The target is a GIY-YIG domain-containing protein.

Target sequence: MNYTYILRCRDGSLYTGWTNNLEKRLACHNEGKGAKYTRARRPVELAYYETFQTKEEAMRREWEIKRMTRAGKILLIEKQWKSGKK

Starting antibody Fv, numbered sequentially along each chain: VH: QITLKESGPTLVKPTQTLTLTCSFSGFSVSSDDVVVGWIRQPPGKALEWLALILSDDFKSHTTSLKTRLTISKDTSKNQVVLTMTNMDPVDTATYYCARARFVEDSSSFTFDIWGQGTTVTVSS VL: ELVLTQPPSVSAAPGQKVTISCSGSSSMTDEYLISWYQQLPGTAPKLLIYDYDDRPSGIPDRFSGSKSGTSATLGITGLQTGDEADYYCGTFDTRLGGAVFGGGTELTVL

Backbone model:
């Protein structure tokens, strides 16, 4: 299973990534072994995720989300929250 | 040792179709993480990315040349193939293939292994 | 559209330090990471720096990278005549699903 995700960083900024292991990747970010963007902005929390069969699908969704404005990313987070996924 | 090598014609006439191959040694084009790109460089000018092919056969092309470019894999020959239609003298360049990597997430992108390049002249 | 801008040329004497800048256009955010490539005369590019400041194995530590906002800087200390080359910054444009390179910087060691 592959994931596209959004993290909420300590400074309120949003980081988008993909992974095949969501719990492990979140731990890596908070240990300072993740992306350089999140390393200086710890702690981070999972704000949004989607699941995909392949890493390439998750990667292409990551590209799509990274093109969105902050407002667009917030809408994704809010829709998922309202659907009860959390 | 992993190497890439470009091959194809060195001289092409205007309007002809250019076909270039990128051959891999010490590495399989069908490996799960393999991403291959093509980059060109006109004499004395900057690098220009042309196309990318991912391990699942997803393809992307530079916008200005999208209708002229085709990129594909030939797994039986361990090659990636670039085709460019309707060649013009302005397309004279050295053409490189390169292995790309996403080191972490998609934001961490590099071309970490390059072929030596092949020079293509488009002239009457 | 994402654009990377470099000065067309820089120069310094042997043994000196030089820096080469790479500035991203307004569509670039802090999430993008910059790589640097060295192209010696008549040769293919070689990866020099990735993720702003990481060196691949085999690259000497006199080559360094740094960032400020969406701008990157390549630093070269202890300049040698063998460092005369073109230097390119590059990144991944998620709109294209492909790479973007700067216009290149010609380094002359005088």
């Amino acid at each position: 299973m592959n994931y596209t995700y959004i993290l909420r960083c300590r400074d309120g900024s949003l980081y988008t990534g993909w992974t095949n292991n969501l719990e492990k990747r979140l731990a890596c970010h908070n240990e300072g072994k993740g992306a350089k963007y999140t390393r200086a902005r710890r702690p981070v929390e999972l704000a949004y995720y989607e699941t995909f069969q392949t890493k390439e699908e998750a990667m292409r969704r990551e590209w799509e989300i990274k093109r969105m404005t902050r407002a667009g990313k917030i809408l994704l987070i809010e829709k998922q929250w309202k659907s009860g996924k959390k | 040792q992993i190497t890439l090598k470009e091959s194809g014609p060195t001289l092409v006439k205007p309007t002809q179709t250019l076909t270039l191959t990128c051959s891999f040694s010490g590495f399989s084009v069908s490996s799960d993480d393999v991403v291959v790109g093509w980059i060109r460089q006109p004499p004395g000018k900057a690098l220009e990315w042309l196309a990318l092919i991912l391990s699942d056969d997803f393809k992307s092309h530079t916008t200005s040349l999208k209708t002229r470019l085709t990129i594909s894999k030939d797994t039986s020959k361990n090659q990636v193939v670039l085709t460019m239609t309707n060649m013009d003298p302005v397309d004279t360049a050295t053409y490189y293939c390169a292995r790309a990597r996403f080191v972490e997430d998609s934001s961490s992108f590099t071309f970490d292994i390059w072929g030596q390049g092949t020079t293509v002249t488009v002239s009457s | 559209e994402l654009v990377l801008t470099q000065p067309p040329s820089v120069s310094a004497a042997p043994g000196q330090k030089v820096t080469i800048s790479c500035s991203g256009s307004s569509s670039m955010t802090d999430e993008y990471l910059i790589s640097w490539y060295q192209q010696l005369p008549g040769t293919a590019p070689k990866l020099l720096i990735y993720d702003y400041d990481d060196r691949p194995s085999g690259i000497p530590d006199r080559f360094s990278g740094s960032k400020s906002g969406t701008s990157a800087t390549l630093g070269i200390t202890g300049l040698q005549t063998g460092d005369e080359a073109d230097y390119y910054c590059g990144t991944f444009d998620t709109r294209l699903g492909g790479a973007v390179f700067g216009g290149g910087t010609e380094l002359t060691v005088l």

All structures and binding outcomes described here are computed rather than measured.

## Trial 1: Heavy-chain Lys59

Heavy-chain p.Lys59Tyr replaces a CDR-H2 lysine that has no stable contact with the target. Predicted affinity for the variant goes down sharply. No reliable bound structure emerges, so contacts cannot explain the loss. The starting design remains the parent sequence, the best so far and the basis for the next trial.

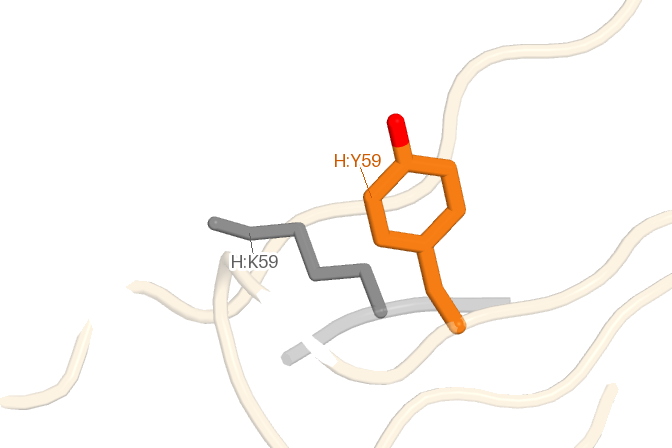
Heavy-chain p.Lys59Tyr, with no target residue near enough to draw; close-ups show old side chains in gray, new ones in orange and target residues in blue. Here and below, any dashes link polar atoms that lie close in one sampled model; the description keeps to bonds found in a majority of the models.

## Trial 2: Light-chain Thr94

Light-chain p.Thr94Trp alters a CDR-L3 threonine that rests against target Trp63 and hydrogen-bonds through its backbone to target Arg67. The takeaway is that predicted binding improves, and the change enters the parent sequence. Tryptophan keeps both contacts and also reaches target Lys66. Its broad ring probably covers more of this helix, outweighing two contacts lost elsewhere.

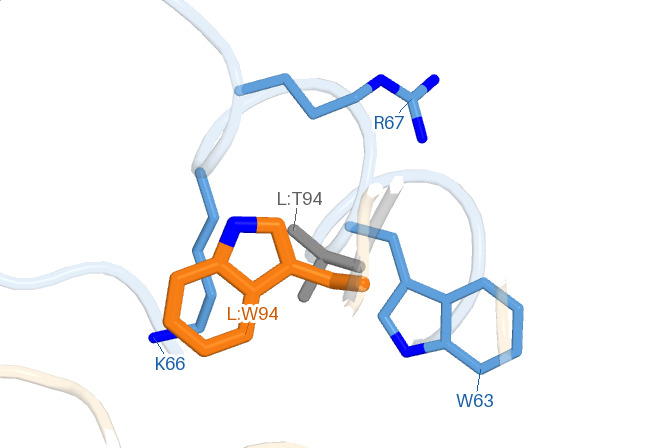
Light-chain p.Thr94Trp with target Trp63, Lys66 and Arg67.

## Trial 3: Heavy-chain Ser107 and light-chain Trp94

Heavy-chain p.Ser107His accompanies light-chain p.Trp94Met. The CDR-H3 serine only grazes target Tyr15, Glu62 and Lys66, while the tryptophan contacts target Trp63, Lys66 and Arg67. With these changes, affinity will probably decrease. Histidine hydrogen-bonds to target Lys66, and methionine lies against target Lys66 and Arg67 but leaves Trp63. Lost aromatic packing may contribute, although the two effects cannot be separated.

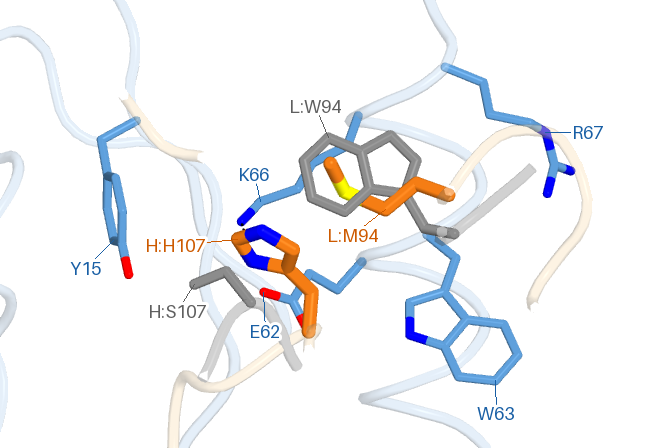
Light-chain p.Trp94Met and heavy-chain p.Ser107His with target Tyr15, Glu62, Trp63, Lys66 and Arg67.

## Trial 4: Light-chain Trp94

Light-chain p.Trp94Glu puts an acid in place of the ring covering target Trp63 and Lys66. Against the parent sequence, it likely loses on binding. Glutamate retains contact with target Trp63 and Arg67 but not Lys66, which also loses its salt bridge to light-chain Glu31. A small charged group seems to cover this surface less well than tryptophan.

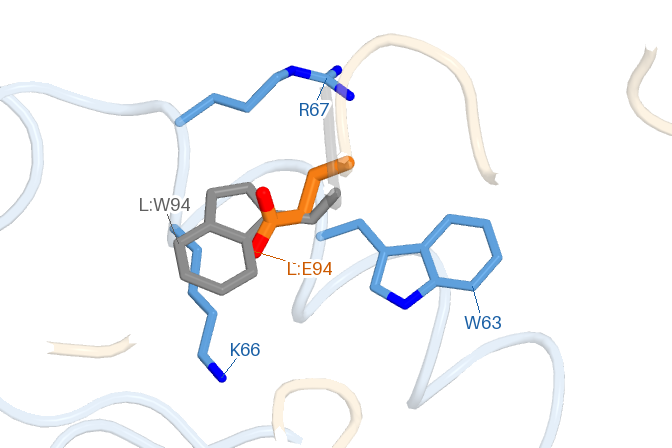
Light-chain p.Trp94Glu with target Trp63, Lys66 and Arg67.

## Trial 5: Heavy-chain Lys59 revisited

Heavy-chain p.Lys59Tyr recurs, now alongside light-chain Trp94, with the lysine still lacking a persistent target contact. The change is expected to leave binding about as it is, and is not kept. Tyrosine finds no lasting partner either. The contrast with the first trial suggests that its effect depends on the surrounding sequence, in a way the contacts do not reveal.

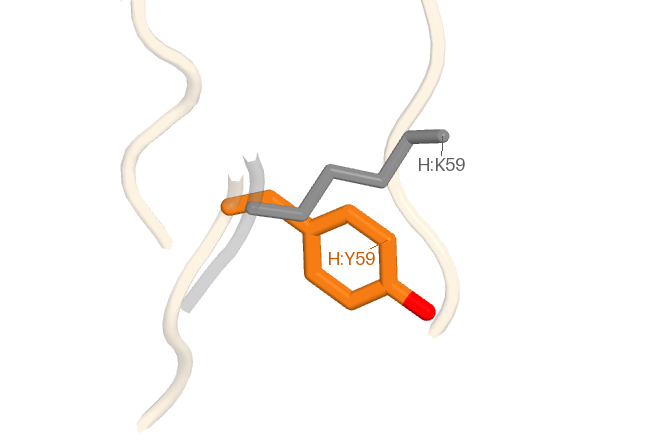
Heavy-chain p.Lys59Tyr, with no target residue within drawing distance.

## Trial 6: Heavy-chain Asp32 and Asp57

Heavy-chain p.Asp32Ser and p.Asp57Lys remove two acids. The first, in CDR-H1, hydrogen-bonds through its backbone to target Lys55, while the second, in CDR-H2, has no regular partner. Predicted affinity goes up markedly, and both changes join the parent sequence.

Serine preserves the backbone bond, and lysine brushes target Glu56 and Arg60. Heavy-chain Phe58 gains packing against target Glu56 and Met59. Heavy-chain Asp56 no longer sits close to the like-charged target Glu56, though it gives up a salt bridge to target Arg60. A less acidic CDR-H2 plausibly settles better on this helix, but neither change is tested alone.

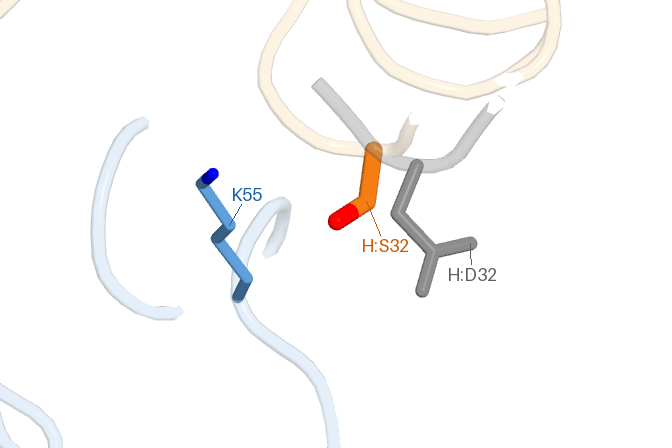
Heavy-chain p.Asp32Ser with target Lys55.

## Trial 7: Heavy-chain Phe58

Heavy-chain p.Phe58Tyr adds a hydroxyl to a ring nestled among target Glu56, Met59, Arg60 and Trp63. The upshot is that modelled binding deteriorates severely. Tyrosine hydrogen-bonds to target Trp63 but loses Arg60, and light-chain Trp94 loses its backbone bond to target Arg67. Accommodating the hydroxyl may displace the ring at a cost that the new hydrogen bond cannot repay.

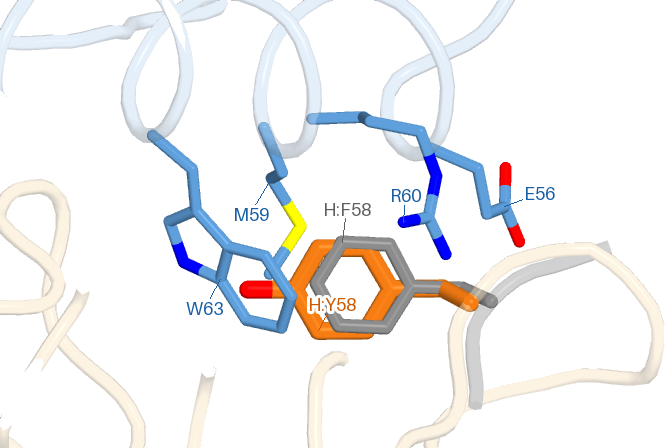
Heavy-chain p.Phe58Tyr with target Glu56, Met59, Arg60 and Trp63.

## Trial 8: Two reversions and heavy-chain Asp112

Heavy-chain p.Ser32Asp and light-chain p.Trp94Thr restore starting residues, together with heavy-chain p.Asp112Leu in CDR-H3. The serine backbone bonds to target Lys55, the tryptophan engages target Trp63, Lys66 and Arg67, and heavy-chain Asp112 has no sustained target contact. With this combination, affinity will probably increase, and all three changes pass into the parent sequence.

The restored aspartate keeps the backbone bond, threonine touches only target Trp63 and Lys66, and heavy-chain Ser60 newly meets target Trp63. Leucine makes no stable contact with the target. It might influence the shape of CDR-H3, but the contacts neither explain the gain nor assign it to one change.

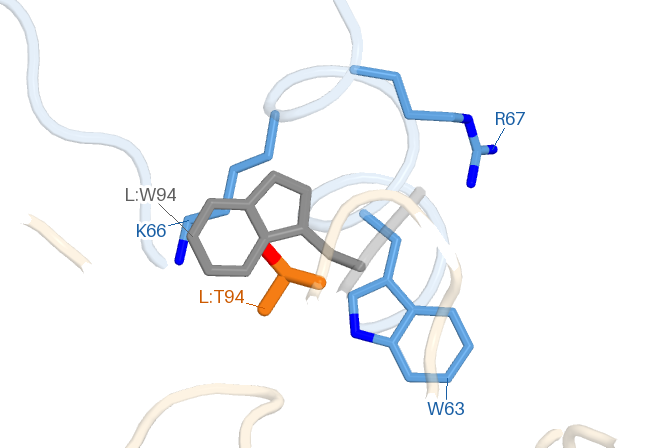
Light-chain p.Trp94Thr with target Trp63, Lys66 and Arg67.

## Trial 9: Light-chain Glu31 and Thr94

Light-chain p.Glu31Tyr and p.Thr94Arg replace a CDR-L1 glutamate lying against target Tyr37 and the threonine beside target Trp63 and Lys66. Against the parent sequence, the pair likely loses heavily on binding. Both new residues keep that packing, but arginine brings a positive charge close to target Lys66, and heavy-chain Glu104 loses contacts with target Arg25, Ala35 and Lys36. Repulsion is a plausible cause, although the tyrosine may also contribute.

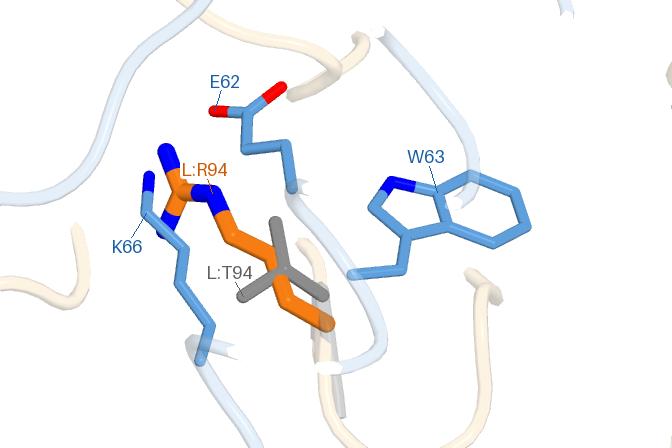
Light-chain p.Thr94Arg with target Glu62, Trp63 and Lys66.

## Trial 10: Heavy-chain Asp33 and Ser107

Heavy-chain p.Asp33Phe and p.Ser107Lys are made together. The CDR-H1 aspartate scarcely reaches target Lys55, whereas the serine, in the current parent sequence, hydrogen-bonds with target Met59, Glu62 and Trp63. The pair is expected to weaken binding greatly. Phenylalanine leans on target Lys55, but the new lysine abandons the serine's bonds and sits against target Tyr15, near the like-charged Lys66. The lost network and added repulsion could account for much of the decline, though neither change is isolated.

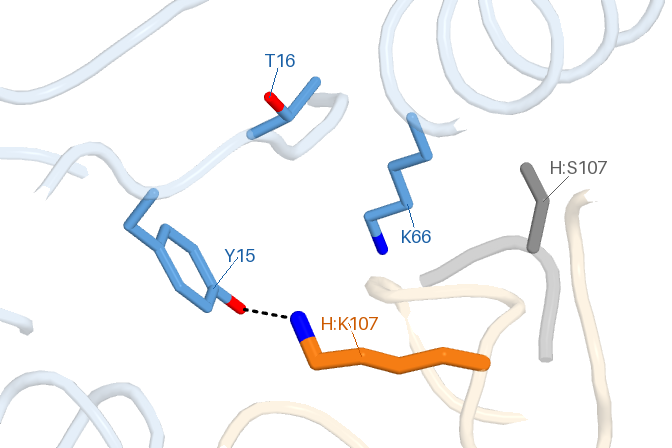
Heavy-chain p.Ser107Lys with target Tyr15, Thr16 and Lys66, the old binder superimposed on the new pose.

## Trial 11: Heavy-chain Phe109

Heavy-chain p.Phe109Leu shrinks a CDR-H3 side chain that presses against target Met59. Predicted affinity goes down steeply. Leucine holds no consistent target contact, and nearby heavy-chain Ser107 loses its hydrogen bond to the backbone of target Met59. Hydrophobicity alone appears insufficient here, and the ring probably supplies both reach and support for the loop.

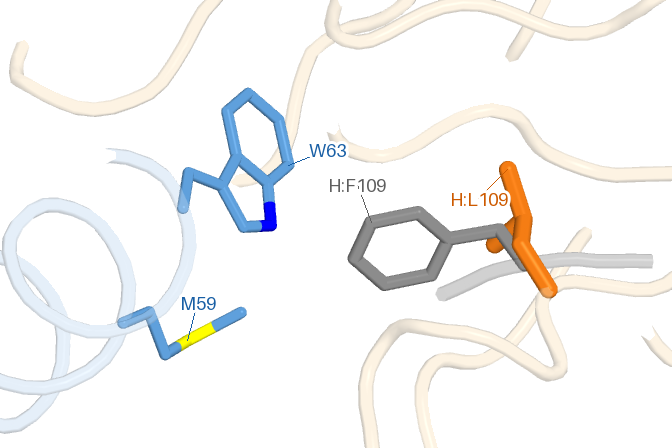
Heavy-chain p.Phe109Leu with target Met59 and Trp63.

## Trial 12: Heavy-chain Ser55

Heavy-chain p.Ser55Lys replaces a CDR-H2 serine that touches and hydrogen-bonds to target Glu56. The takeaway is that computed binding holds roughly steady, and the parent sequence is unchanged. Lysine lies against that glutamate without a hydrogen bond or salt bridge, so opposite charges need not pair. New contacts from heavy-chain Lys57 and Phe58 to target Arg60 may offset what is lost.

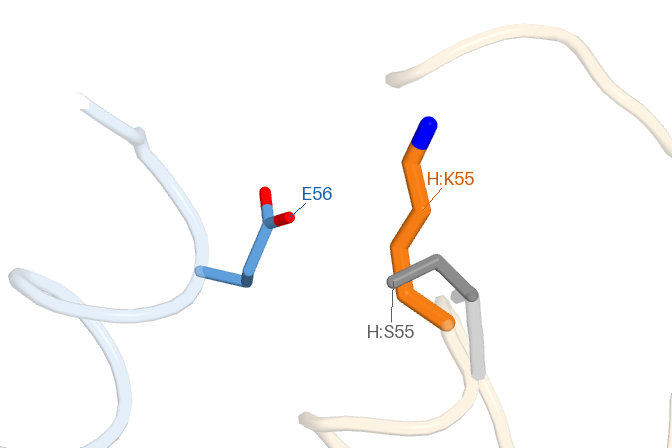
Heavy-chain p.Ser55Lys with target Glu56.

## Trial 13: Three CDR-H2 positions

This trial combines heavy-chain p.Ser55Gly, p.Phe58Tyr and p.Lys59Arg. The serine bonds to target Glu56, the phenylalanine covers target Glu56, Met59 and Trp63, and the lysine backbone now bonds to target Arg60. With all three changes, affinity will probably decrease substantially. The binder shifts, glycine and arginine have no lasting target contacts, and tyrosine retains only target Trp63. Given its earlier result alone, the tyrosine is a likely contributor.

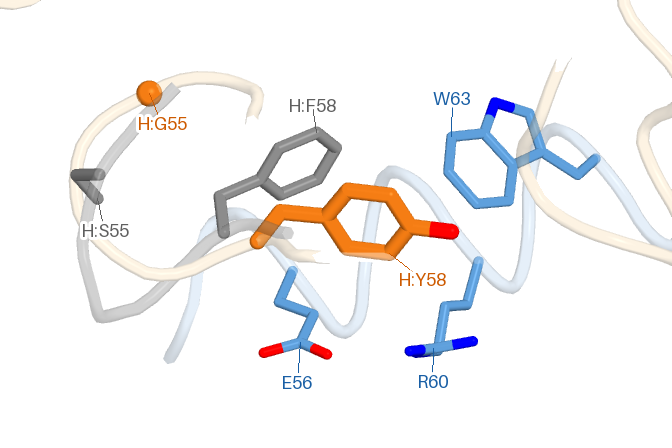
Heavy-chain p.Phe58Tyr and p.Ser55Gly with target Glu56, Arg60 and Trp63, the old binder superimposed on the new pose.

## Trial 14: Heavy-chain Ser55 revisited

Heavy-chain p.Ser55Leu exchanges the hydroxyl bonded to target Glu56 for a branched hydrocarbon. Against the parent sequence, it likely loses on binding by a wide margin. Leucine still touches the glutamate, but the binder moves and loses backbone bonds from heavy-chain Asp32 and Lys59. Since lysine is tolerated here, the difficulty seems to be branching or a nonpolar group beside an acid, more than size itself.

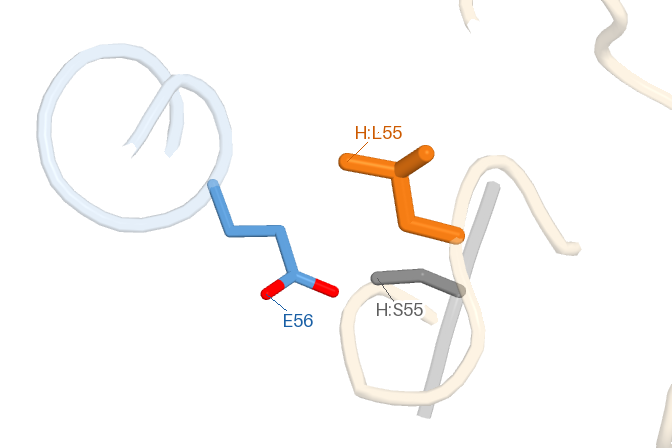
Heavy-chain p.Ser55Leu with target Glu56.

## Trial 15: Changes in three loops

Heavy-chain p.Phe58Ile and p.Ser107Tyr accompany light-chain p.Asp51Glu. The phenylalanine contacts target Glu56, Met59 and Trp63, the serine bonds with target Met59, Glu62 and Trp63, and the CDR-L2 aspartate bonds through its backbone to target Lys36. The combination is expected to weaken binding severely. Isoleucine reaches only target Arg60, while tyrosine keeps just a backbone bond to target Glu62 and packing against Trp63. Glutamate preserves its bond, so the heavy-chain changes, both withdrawing from target Met59, are the likelier causes.

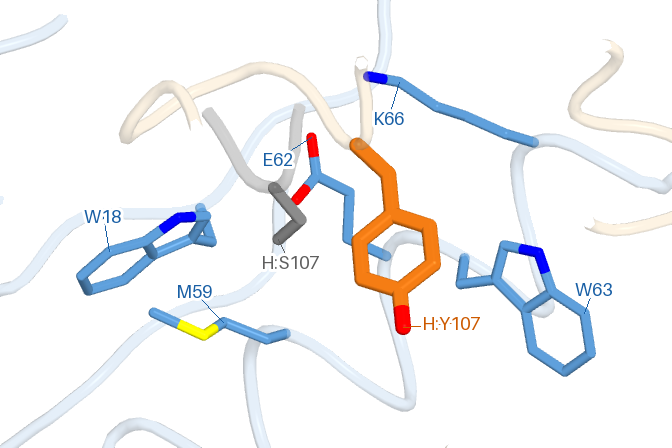
Heavy-chain p.Ser107Tyr with target Trp18, Met59, Glu62, Trp63 and Lys66.

## Trial 16: Heavy-chain Phe58 revisited

Heavy-chain p.Phe58Lys substitutes a flexible, charged side chain for the ring spanning target Glu56, Met59 and Trp63. Predicted affinity goes down sharply. The complex cannot be modelled with confidence, leaving the new contacts unknown. Lysine is presumably a poor match for the nonpolar surface of methionine and tryptophan.

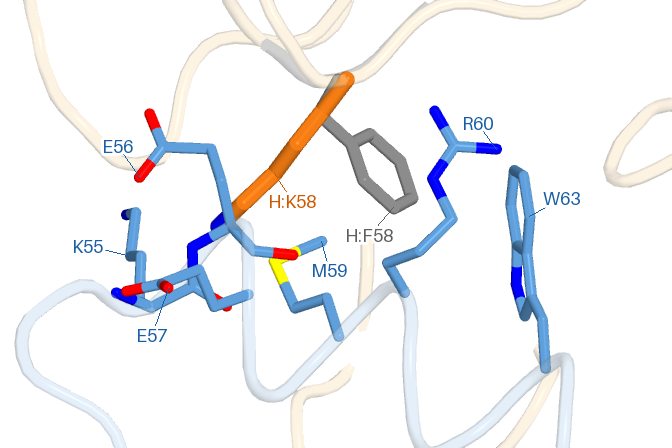
Heavy-chain p.Phe58Lys, superimposed on the earlier design's pose, with target residues including Glu56, Met59, Arg60 and Trp63.

## Trial 17: Heavy-chain Phe58 and light-chain Gly97

Heavy-chain p.Phe58Val removes the same ring from target Glu56, Met59 and Trp63, while light-chain p.Gly97Val enlarges a CDR-L3 residue that only skims target Trp63. The upshot is that predicted binding deteriorates greatly. Both valines touch target Trp63, and the heavy-chain valine also meets target Glu56 and Arg60, but it misses Met59 and the binder is displaced. Lost aromatic coverage, crowding at the former glycine, or both may be responsible.

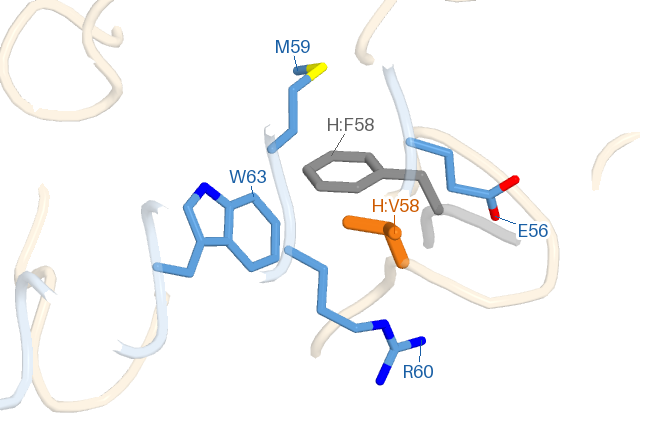
Heavy-chain p.Phe58Val with target Glu56, Met59, Arg60 and Trp63.

## The resulting design and what the predictions favor

The best design overall comes from trial 8: VH: QITLKESGPTLVKPTQTLTLTCSFSGFSVSSDDVVVGWIRQPPGKALEWLALILSDKFKSHTTSLKTRLTISKDTSKNQVVLTMTNMDPVDTATYYCARARFVEDSSSFTFLIWGQGTTVTVSS VL: ELVLTQPPSVSAAPGQKVTISCSGSSSMTDEYLISWYQQLPGTAPKLLIYDYDDRPSGIPDRFSGSKSGTSATLGITGLQTGDEADYYCGTFDTRLGGAVFGGGTELTVL

It differs from the start only by heavy-chain p.Asp57Lys and p.Asp112Leu, yet is predicted to bind far better, with a confidently modelled interface.

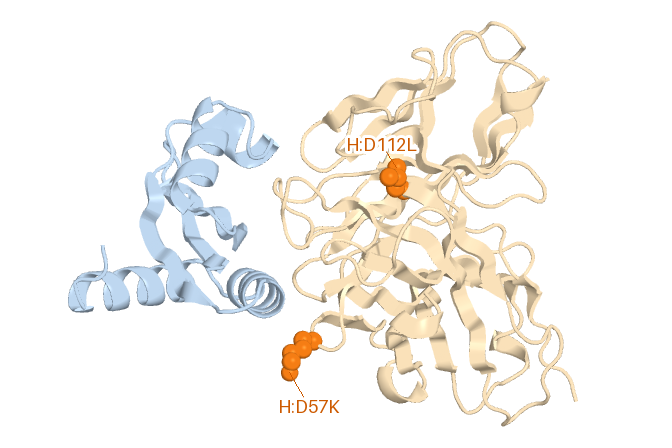
The final complex, with the target in pale blue, the binder in pale orange and side chains that differ from the start as orange spheres.

The predictions favor aromatic coverage of the target helix bearing Met59 and Trp63, supplied by heavy-chain Phe58, Phe102 and Phe109 and light-chain Phe92. Phenylalanine is preferred over every alternative tried at heavy-chain positions 58 and 109. Heavy-chain position 107 appears to suit a small, hydrogen-bonding serine, although it is only ever changed in combination. Near target Glu56, the models favor a polar residue at heavy-chain position 55 and probably a less acidic CDR-H2, but the separate contributions of heavy-chain Lys57 and Leu112 remain unresolved.

Acidic side chains appear well placed elsewhere, with modelled salt bridges joining heavy-chain Asp105 to target Arg25, light-chain Asp30 to target Arg41, and light-chain Asp53 and Asp54 to target Lys36, none of them tested directly. Light-chain position 94 accommodates threonine or tryptophan against target Trp63 and Lys66. The predictions argue against charge at that position, added positive charge beside target Lys66, leucine at heavy-chain position 55, and replacing the phenylalanine rings that cover target Met59.